A binder for this site on the transcriptional regulatory protein YedW, from the Patescibacteria group, has to cover hydrocarbon surface that lies among charges of both signs. Leucine, valine, isoleucine and proline side chains sit close to glutamates and lysines, and shielding the nonpolar groups from water risks burying a charge without a partner.

The target sequence, which may be a single domain of the protein, is: MKEEKDKKVILIVEDELPLQKVLTEKLSHEGYLIIQAYNGKEGFDLALREKPDLILLDILMPVMDGGAMLEKLRADEWGKKAKVIIITNLADKEADNETKKYDVNDFLIKSDCKITDIVKKINETLKN

The starting design is an 81-residue minibinder: MRRLTRRELRRLEREARRLFRRAARSSSGDEGADLFLKGSALVSIALRQAARTDAFDERTKEDLLEAFDEAVEAYLRRLRR

A model of the two together, with the target as the first chain:
Amino acid sequence: MKEEKDKKVILIVEDELPLQKVLTEKLSHEGYLIIQAYNGKEGFDLALREKPDLILLDILMPVMDGGAMLEKLRADEWGKKAKVIIITNLADKEADNETKKYDVNDFLIKSDCKITDIVKKINETLKN
Amino acid sequence: MRRLTRRELRRLEREARRLFRRAARSSSGDEGADLFLKGSALVSIALRQAARTDAFDERTKEDLLEAFDEAVEAYLRRLRR
């Protein structure tokens, strides 16, 4: 296995602590280096500072929501090219309409996907 | 999302708890994770709806979060083995 500096870095932005733990443990087990953020403001600051290879973002967070984070990210020179996969537990049209105006690599619904689907999508996105 | 009634929110809570118990007993780590993801989605819906209304009291919210945390700890123990 390659040294830590060759590992891909994923920033997980998720305000539900138990879900954050599960995603972190699963993706760490798959060989990724994980950075954790628990709200949109923290996620934005860490994204620009750490410049992760991929951002896994929950768009519906109560404080600074993920949509606001993504909008600010896409206004930044590095951030407009950053790889983003949105995960969410909503399929309603309001959430879909807001997220569709942002340039993201993929959009996954938690209740409809398997953990292996999340891992597979991350692998596919990082190969490009 | 449409506003859910108190009865519908309690149904989501019960279903999430069922999924978490199944995840904790699963012999497959990936199957357990899948059940946990589905339960997590239901918890998120229930909590967001409760924040928009007075559908859950504080005790019910605490109990749901406790069940969620217990399921995560059971899952993490399997991953660390």

All structures and binding outcomes here come from computation, and none has been measured.

The starting binder uses its second and third helices. On helix 2, Asp30 pairs with target Lys26, Ala33 and Leu37 lie against target Ile115, and Phe36 covers target Pro18, Leu19 and Val22. Helix 3 runs along the target from Glu16 to Glu25, with binder Asp69 and Glu73 forming salt bridges to target Lys21. Each design below is compared with the parent sequence, meaning the best one up to that point.

With Arg48Gly, the predicted affinity of the binder for the target stays about where it was. Binder Arg48, on helix 2, only grazes target Leu60 and Asn89, so there may be little to lose by removing its side chain. The glycine variant's placement is uncertain, and the starting design remains the parent sequence.

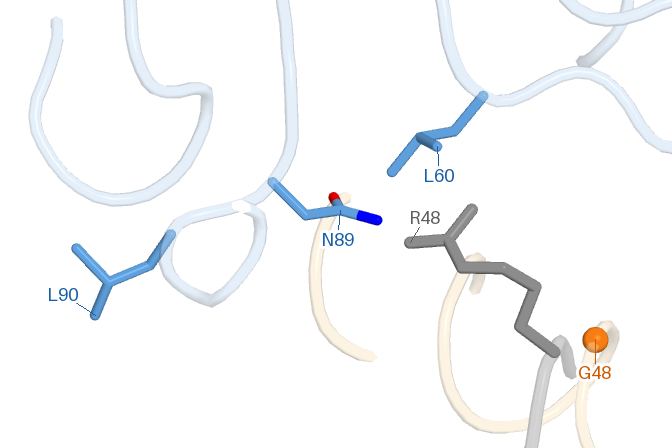
Arg48Gly near target Leu60, Asn89 and Leu90, with the old side chain in gray, the new one in orange and target residues in blue. These views use one predicted model apiece and draw its polar contacts as dashes; the discussion ignores those that don't recur across predictions.

Summary for Val43Tyr: a predicted improvement. Valine at this helix 2 position has no consistent contact with the target, whereas the longer tyrosine reaches target Glu16 and rests against it, which probably accounts for the gain. Elsewhere, binder Leu79 picks up target His29 and binder Phe68 loses its contact with Glu16. Val43Tyr joins the parent sequence.

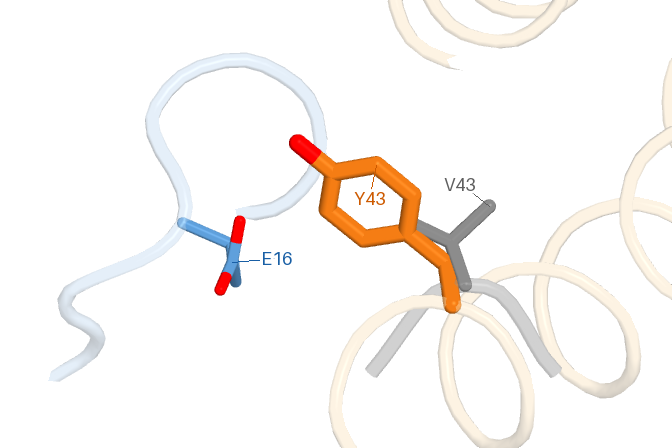
Val43Tyr beside target Glu16.

Lys38Ile greatly weakens predicted binding. Binder Lys38 sits on helix 2 at the fringe of the interface, just brushing target Lys110 and Ser111. The isoleucine variant cannot be placed reliably. A branched hydrocarbon may suit this polar edge poorly, but such light contacts do not explain the size of the loss.

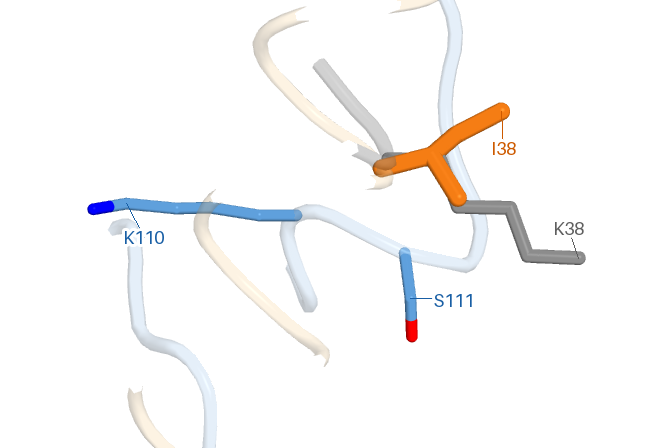
Lys38Ile with target Lys110 and Ser111.

Arg48Phe modifies the binder next, and its computed affinity falls. In the parent sequence, which now carries Tyr43, binder Arg48 lies against target Leu60 and hydrogen bonds to its backbone. A phenyl ring cannot donate that bond, a plausible cost, although the variant's own arrangement is uncertain.

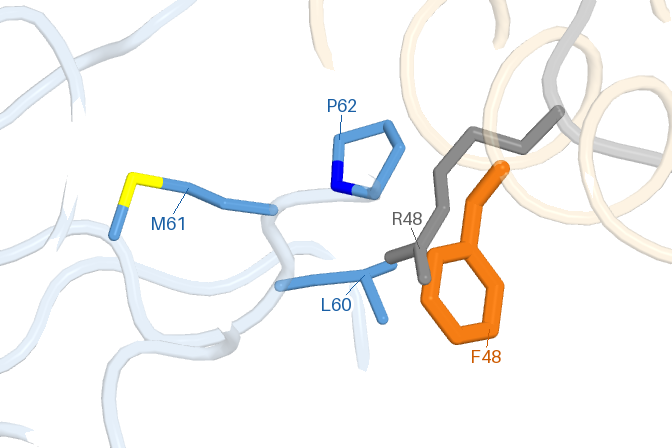
Arg48Phe with target Leu60, Met61 and Pro62.

With Ser40Val, the expected affinity falls. Binder Ser40, midway along helix 2, lightly touches target Leu19 and Lys110. Valine might complement the leucine, but it would also put a branched, nonpolar group near the lysine's charge. No dependable model of the complex is available to test that reading.

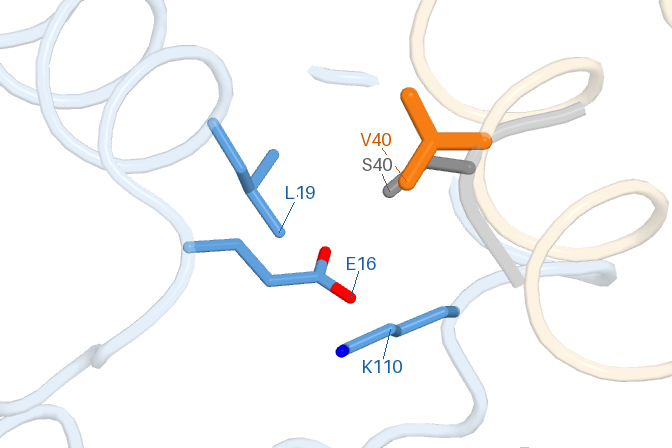
Ser40Val among target Glu16, Leu19 and Lys110.

Summary for Lys38Tyr: a predicted setback. An aromatic ring replaces the binder lysine that skims target Lys110 and Ser111, and the resulting pose is unreliable. Like isoleucine, tyrosine removes a flexible, charged side chain, so the lysine may matter in a way its sparse contacts do not show.

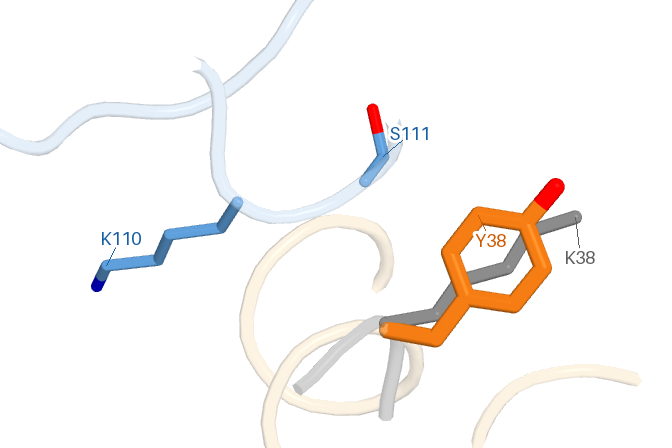
Lys38Tyr with target Lys110 and Ser111.

Ser40Lys sharply weakens modelled binding. The small binder serine near target Leu19 and Lys110 gives way to a long, positively charged side chain. Crowding and repulsion from Lys110 are both reasonable suspects, though the model leaves the variant's position in doubt.

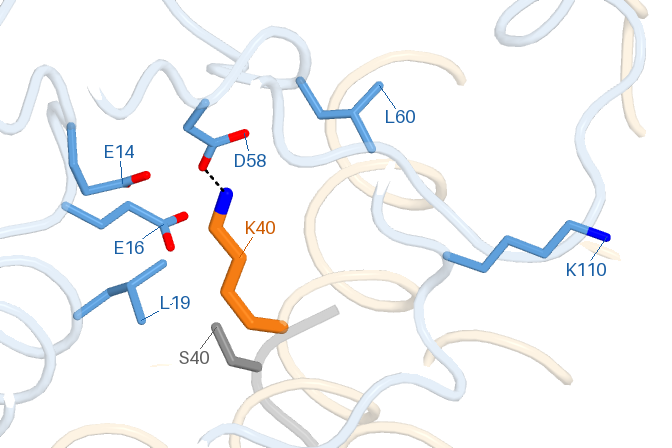
Ser40Lys with target Glu14, Glu16, Leu19, Asp58, Leu60 and Lys110.

Through Ala41Ile the binder gains bulk on helix 2, and its predicted affinity falls. Binder Ala41 fits against target Ser111 with only a methyl group. Isoleucine may be too large for so close an approach, an inference that lacks a trustworthy structure of the variant.

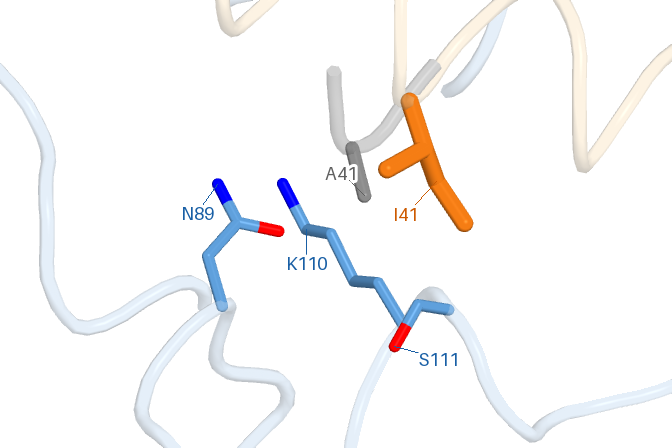
Ala41Ile with target Asn89, Lys110 and Ser111.

With Leu65Tyr, the computed affinity stays roughly where it was. Binder Leu65, on helix 3, hardly reaches target Pro18, while tyrosine settles against it. Aromatic rings often pair well with proline, but the added contact brings no clear benefit here, and the mutation is not kept.

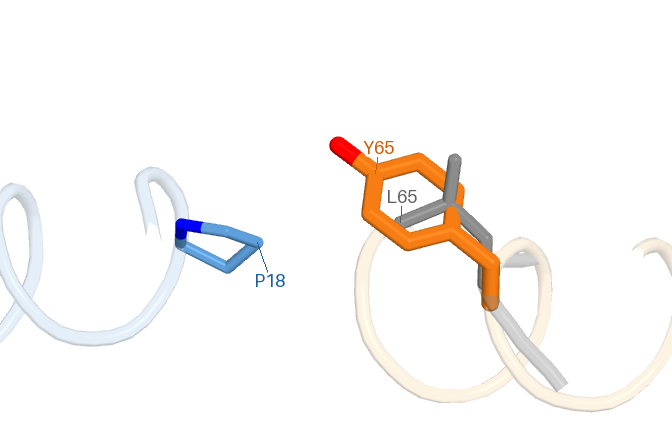
Leu65Tyr beside target Pro18.

Summary for Leu76Arg: a setback in predicted binding. Binder Leu76, on helix 3, lies against target Glu25. Arginine could in principle pair with that glutamate, but the variant has no well-defined pose to show such a bridge. It would also bring positive charge near target Lys21, and compact nonpolar packing may serve better.

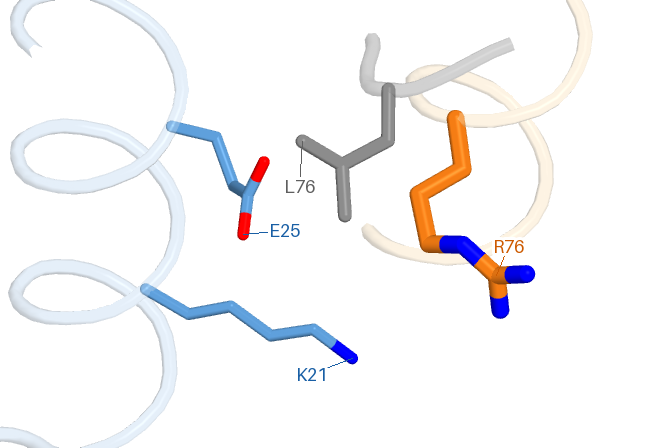
Leu76Arg, with the variant laid onto the earlier design's pose, beside target Lys21 and Glu25.

Val72Leu weakens predicted binding. Binder Val72, on helix 3, nestles among target Pro18, Lys21 and Val22. Leucine is similarly nonpolar but longer and differently branched, which suggests that shape matters at this spot. How the leucine variant sits on the target is unresolved.

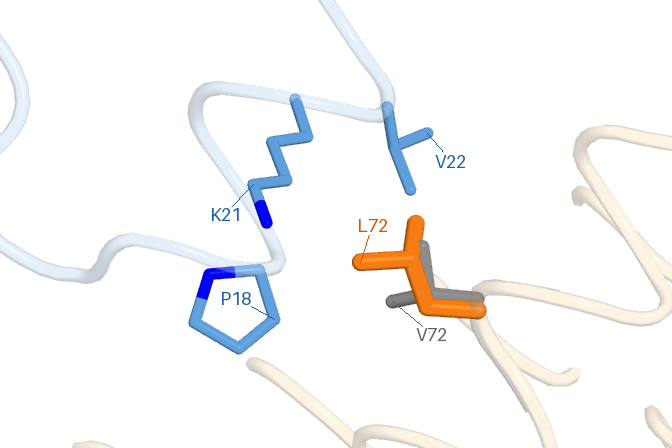
Val72Leu among target Pro18, Lys21 and Val22.

Ser40Asp adds a negative charge to the binder, and its expected affinity holds about steady. Where serine makes only glancing contacts, aspartate rests on target Leu19 and forms a salt bridge with target Lys110. It also comes close to the like charge of target Glu16, and binder Leu37 loses contact with target Ile118. These effects appear to cancel, and the parent sequence keeps serine.

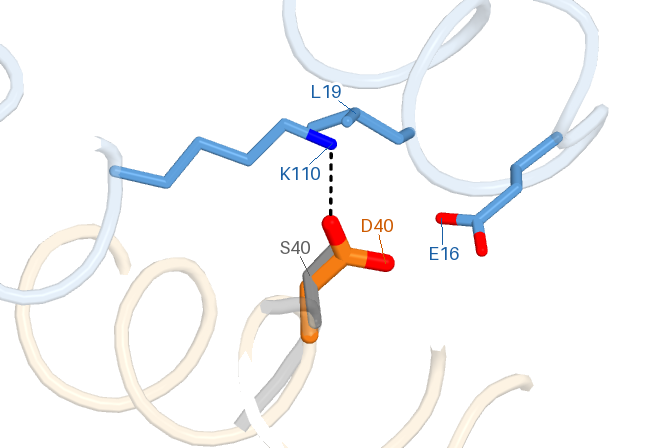
Ser40Asp among target Glu16, Leu19 and Lys110.

With Arg48Leu, the modelled affinity falls. Leucine, like phenylalanine, cannot replace the hydrogen bond from binder Arg48 to the backbone of target Leu60, and its pose is also doubtful. The neutral result for glycine is compatible with this explanation, since it comes from the starting design, where the arginine lacks that bond.

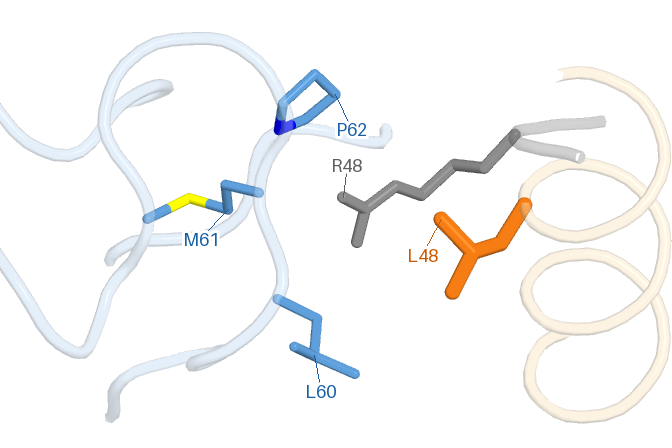
Arg48Leu with target Leu60, Met61 and Pro62.

Summary for Asp34Met: a large predicted setback. Binder Asp34, early in helix 2, lies against target Lys114 and hydrogen bonds to the backbone of target Ile115. Methionine has neither the charge nor the strong acceptor oxygens of aspartate. Losing that anchor is the likely cause, although the variant cannot be positioned with confidence.

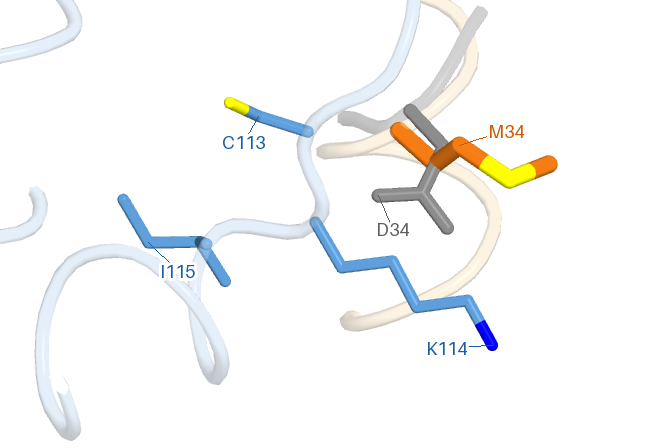
Asp34Met with target Cys113, Lys114 and Ile115.

Phe68Tyr improves predicted binding. Binder Phe68, on helix 3, rests on target Pro18. Tyrosine preserves that ring contact and adds a hydrogen bond to target Glu16. The two side chains differ only by a hydroxyl, so the new bond is the natural explanation. The parent sequence becomes Val43Tyr+Phe68Tyr.

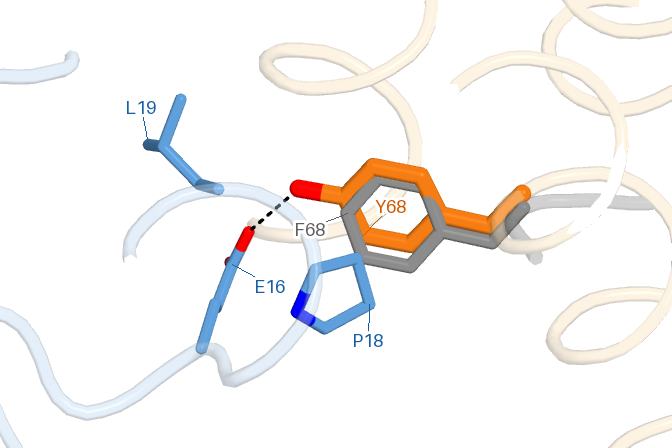
Phe68Tyr with target Glu16, Pro18 and Leu19.

Ile45Arg alters helix 2 of the binder, and its computed affinity falls. Isoleucine only skirts target Asn89, and arginine does little more, brushing Asn89 and Ala91 with no salt bridge for its charge. On helix 3, binder Leu76 loses contact with target Lys21, so a small shift in the overall fit may contribute.

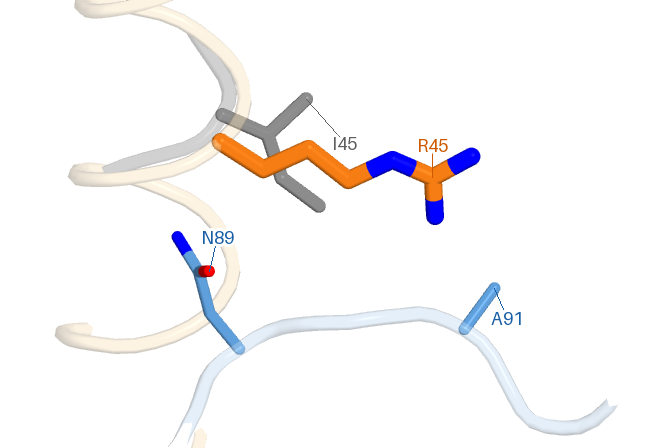
Ile45Arg near target Asn89 and Ala91.

With Ser40Gln, the predicted affinity falls. Binder Ser40 has only faint contacts with target Glu16, Leu19 and Lys110, whereas glutamine hydrogen bonds to Glu16 and lies against Leu19. Binder Ala41 also gains contact with Lys110. However, binder Tyr43 loses its packing on Glu16, binder Ser44 loses its hydrogen bond to the same residue, and binder Leu79 leaves target Lys26. Glutamine seems to win its contacts at the expense of existing ones.

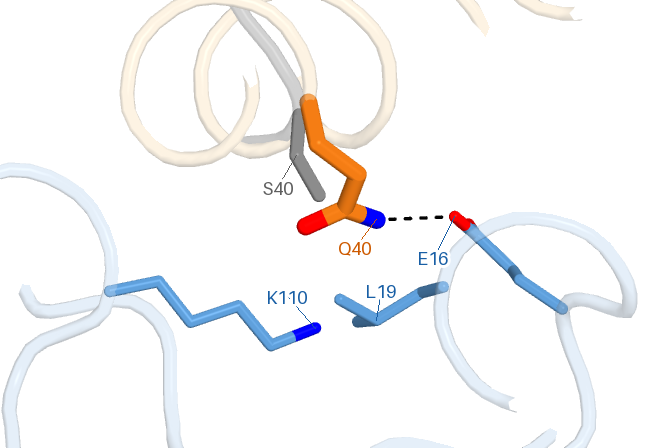
Ser40Gln among target Glu16, Leu19 and Lys110.

Summary for Lys38Tyr, now in the parent sequence that includes Tyr68: a predicted setback. Binder Lys38 here only grazes target Ser111, and the tyrosine variant again has an uncertain pose. The preference for lysine thus holds in both backgrounds, still without an explanation from the contacts.

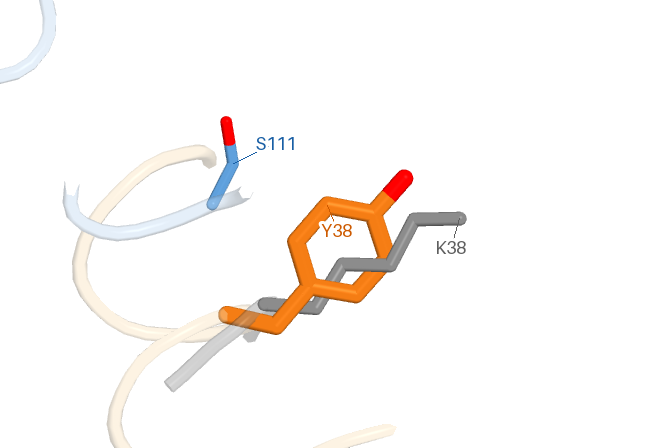
Lys38Tyr beside target Ser111.

Ala23Gly greatly improves predicted binding. The position is on binder helix 1, and neither residue makes a lasting contact with the target. Elsewhere, binder Ser40 gains a hydrogen bond to target Lys110, binder Asp30 meets target Ile115, and binder Leu65 meets target Pro18. Binder Phe36 loses target Leu19, and binder Leu79 loses target Glu25 and Lys26. Removing the methyl group may let the helices settle differently, but the contacts do not establish a mechanism. The mutation is kept.

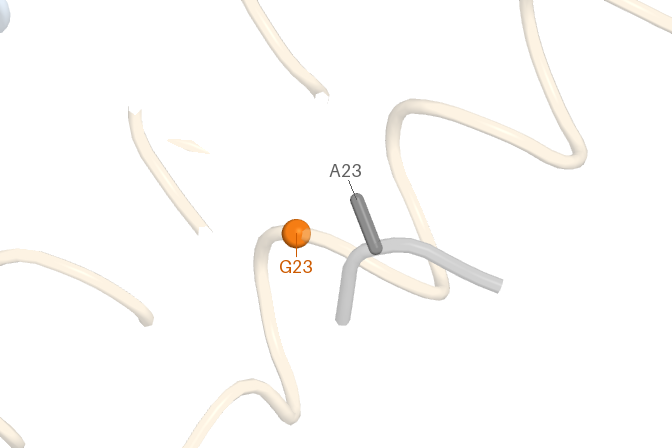
Ala23Gly, with no target residue close enough to be drawn.

The best design overall is Ala23Gly+Val43Tyr+Phe68Tyr. It is predicted to bind far better than the starting design, and its interface is modelled with confidence.

The final sequence is: MRRLTRRELRRLEREARRLFRRGARSSSGDEGADLFLKGSALYSIALRQAARTDAFDERTKEDLLEAYDEAVEAYLRRLRR

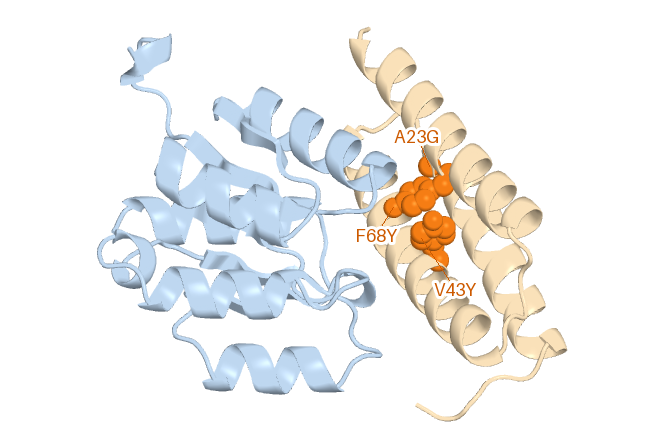
The whole final complex, with the target in pale blue, the binder in pale orange and the side chains that differ from the start as orange spheres.

The predictions favor a binder that combines closely fitted nonpolar packing with specific polar partners. On helix 2, binder Ala33 and Leu37 cover target Ile115, with Leu37 also reaching Lys114 and Ile118. Binder Phe36 and Tyr75 cover target Val22, Val72 fits among target Pro18, Lys21 and Val22, and Leu76 lies along target Lys21 and Glu25. Among the acidic binder residues, Asp34 holds the backbone of target Ile115, Asp30 pairs with target Lys26, and Asp69 and Glu73 pair with target Lys21. Of the positions just listed, only 34, 72 and 76 are tested by mutation, and each prefers its original residue.

Around target Glu16, the models favor tyrosines at binder positions 43 and 68, the first for packing and the second for both packing and a hydrogen bond. Position 40 suits a small polar residue: serine bonds to both Glu16 and target Lys110 in the final model, and aspartate is tolerated in an earlier background. Alanine suits position 41, against target Ser111, and glycine is favored away from the interface at position 23.

The same predictions argue against valine, lysine or glutamine at binder position 40, extra bulk at 41 or 72, methionine at 34, and arginine at 45 or 76. They also disfavor large nonpolar or aromatic replacements for binder Lys38 and Arg48, even though neither residue is among the main contacts of the final interface.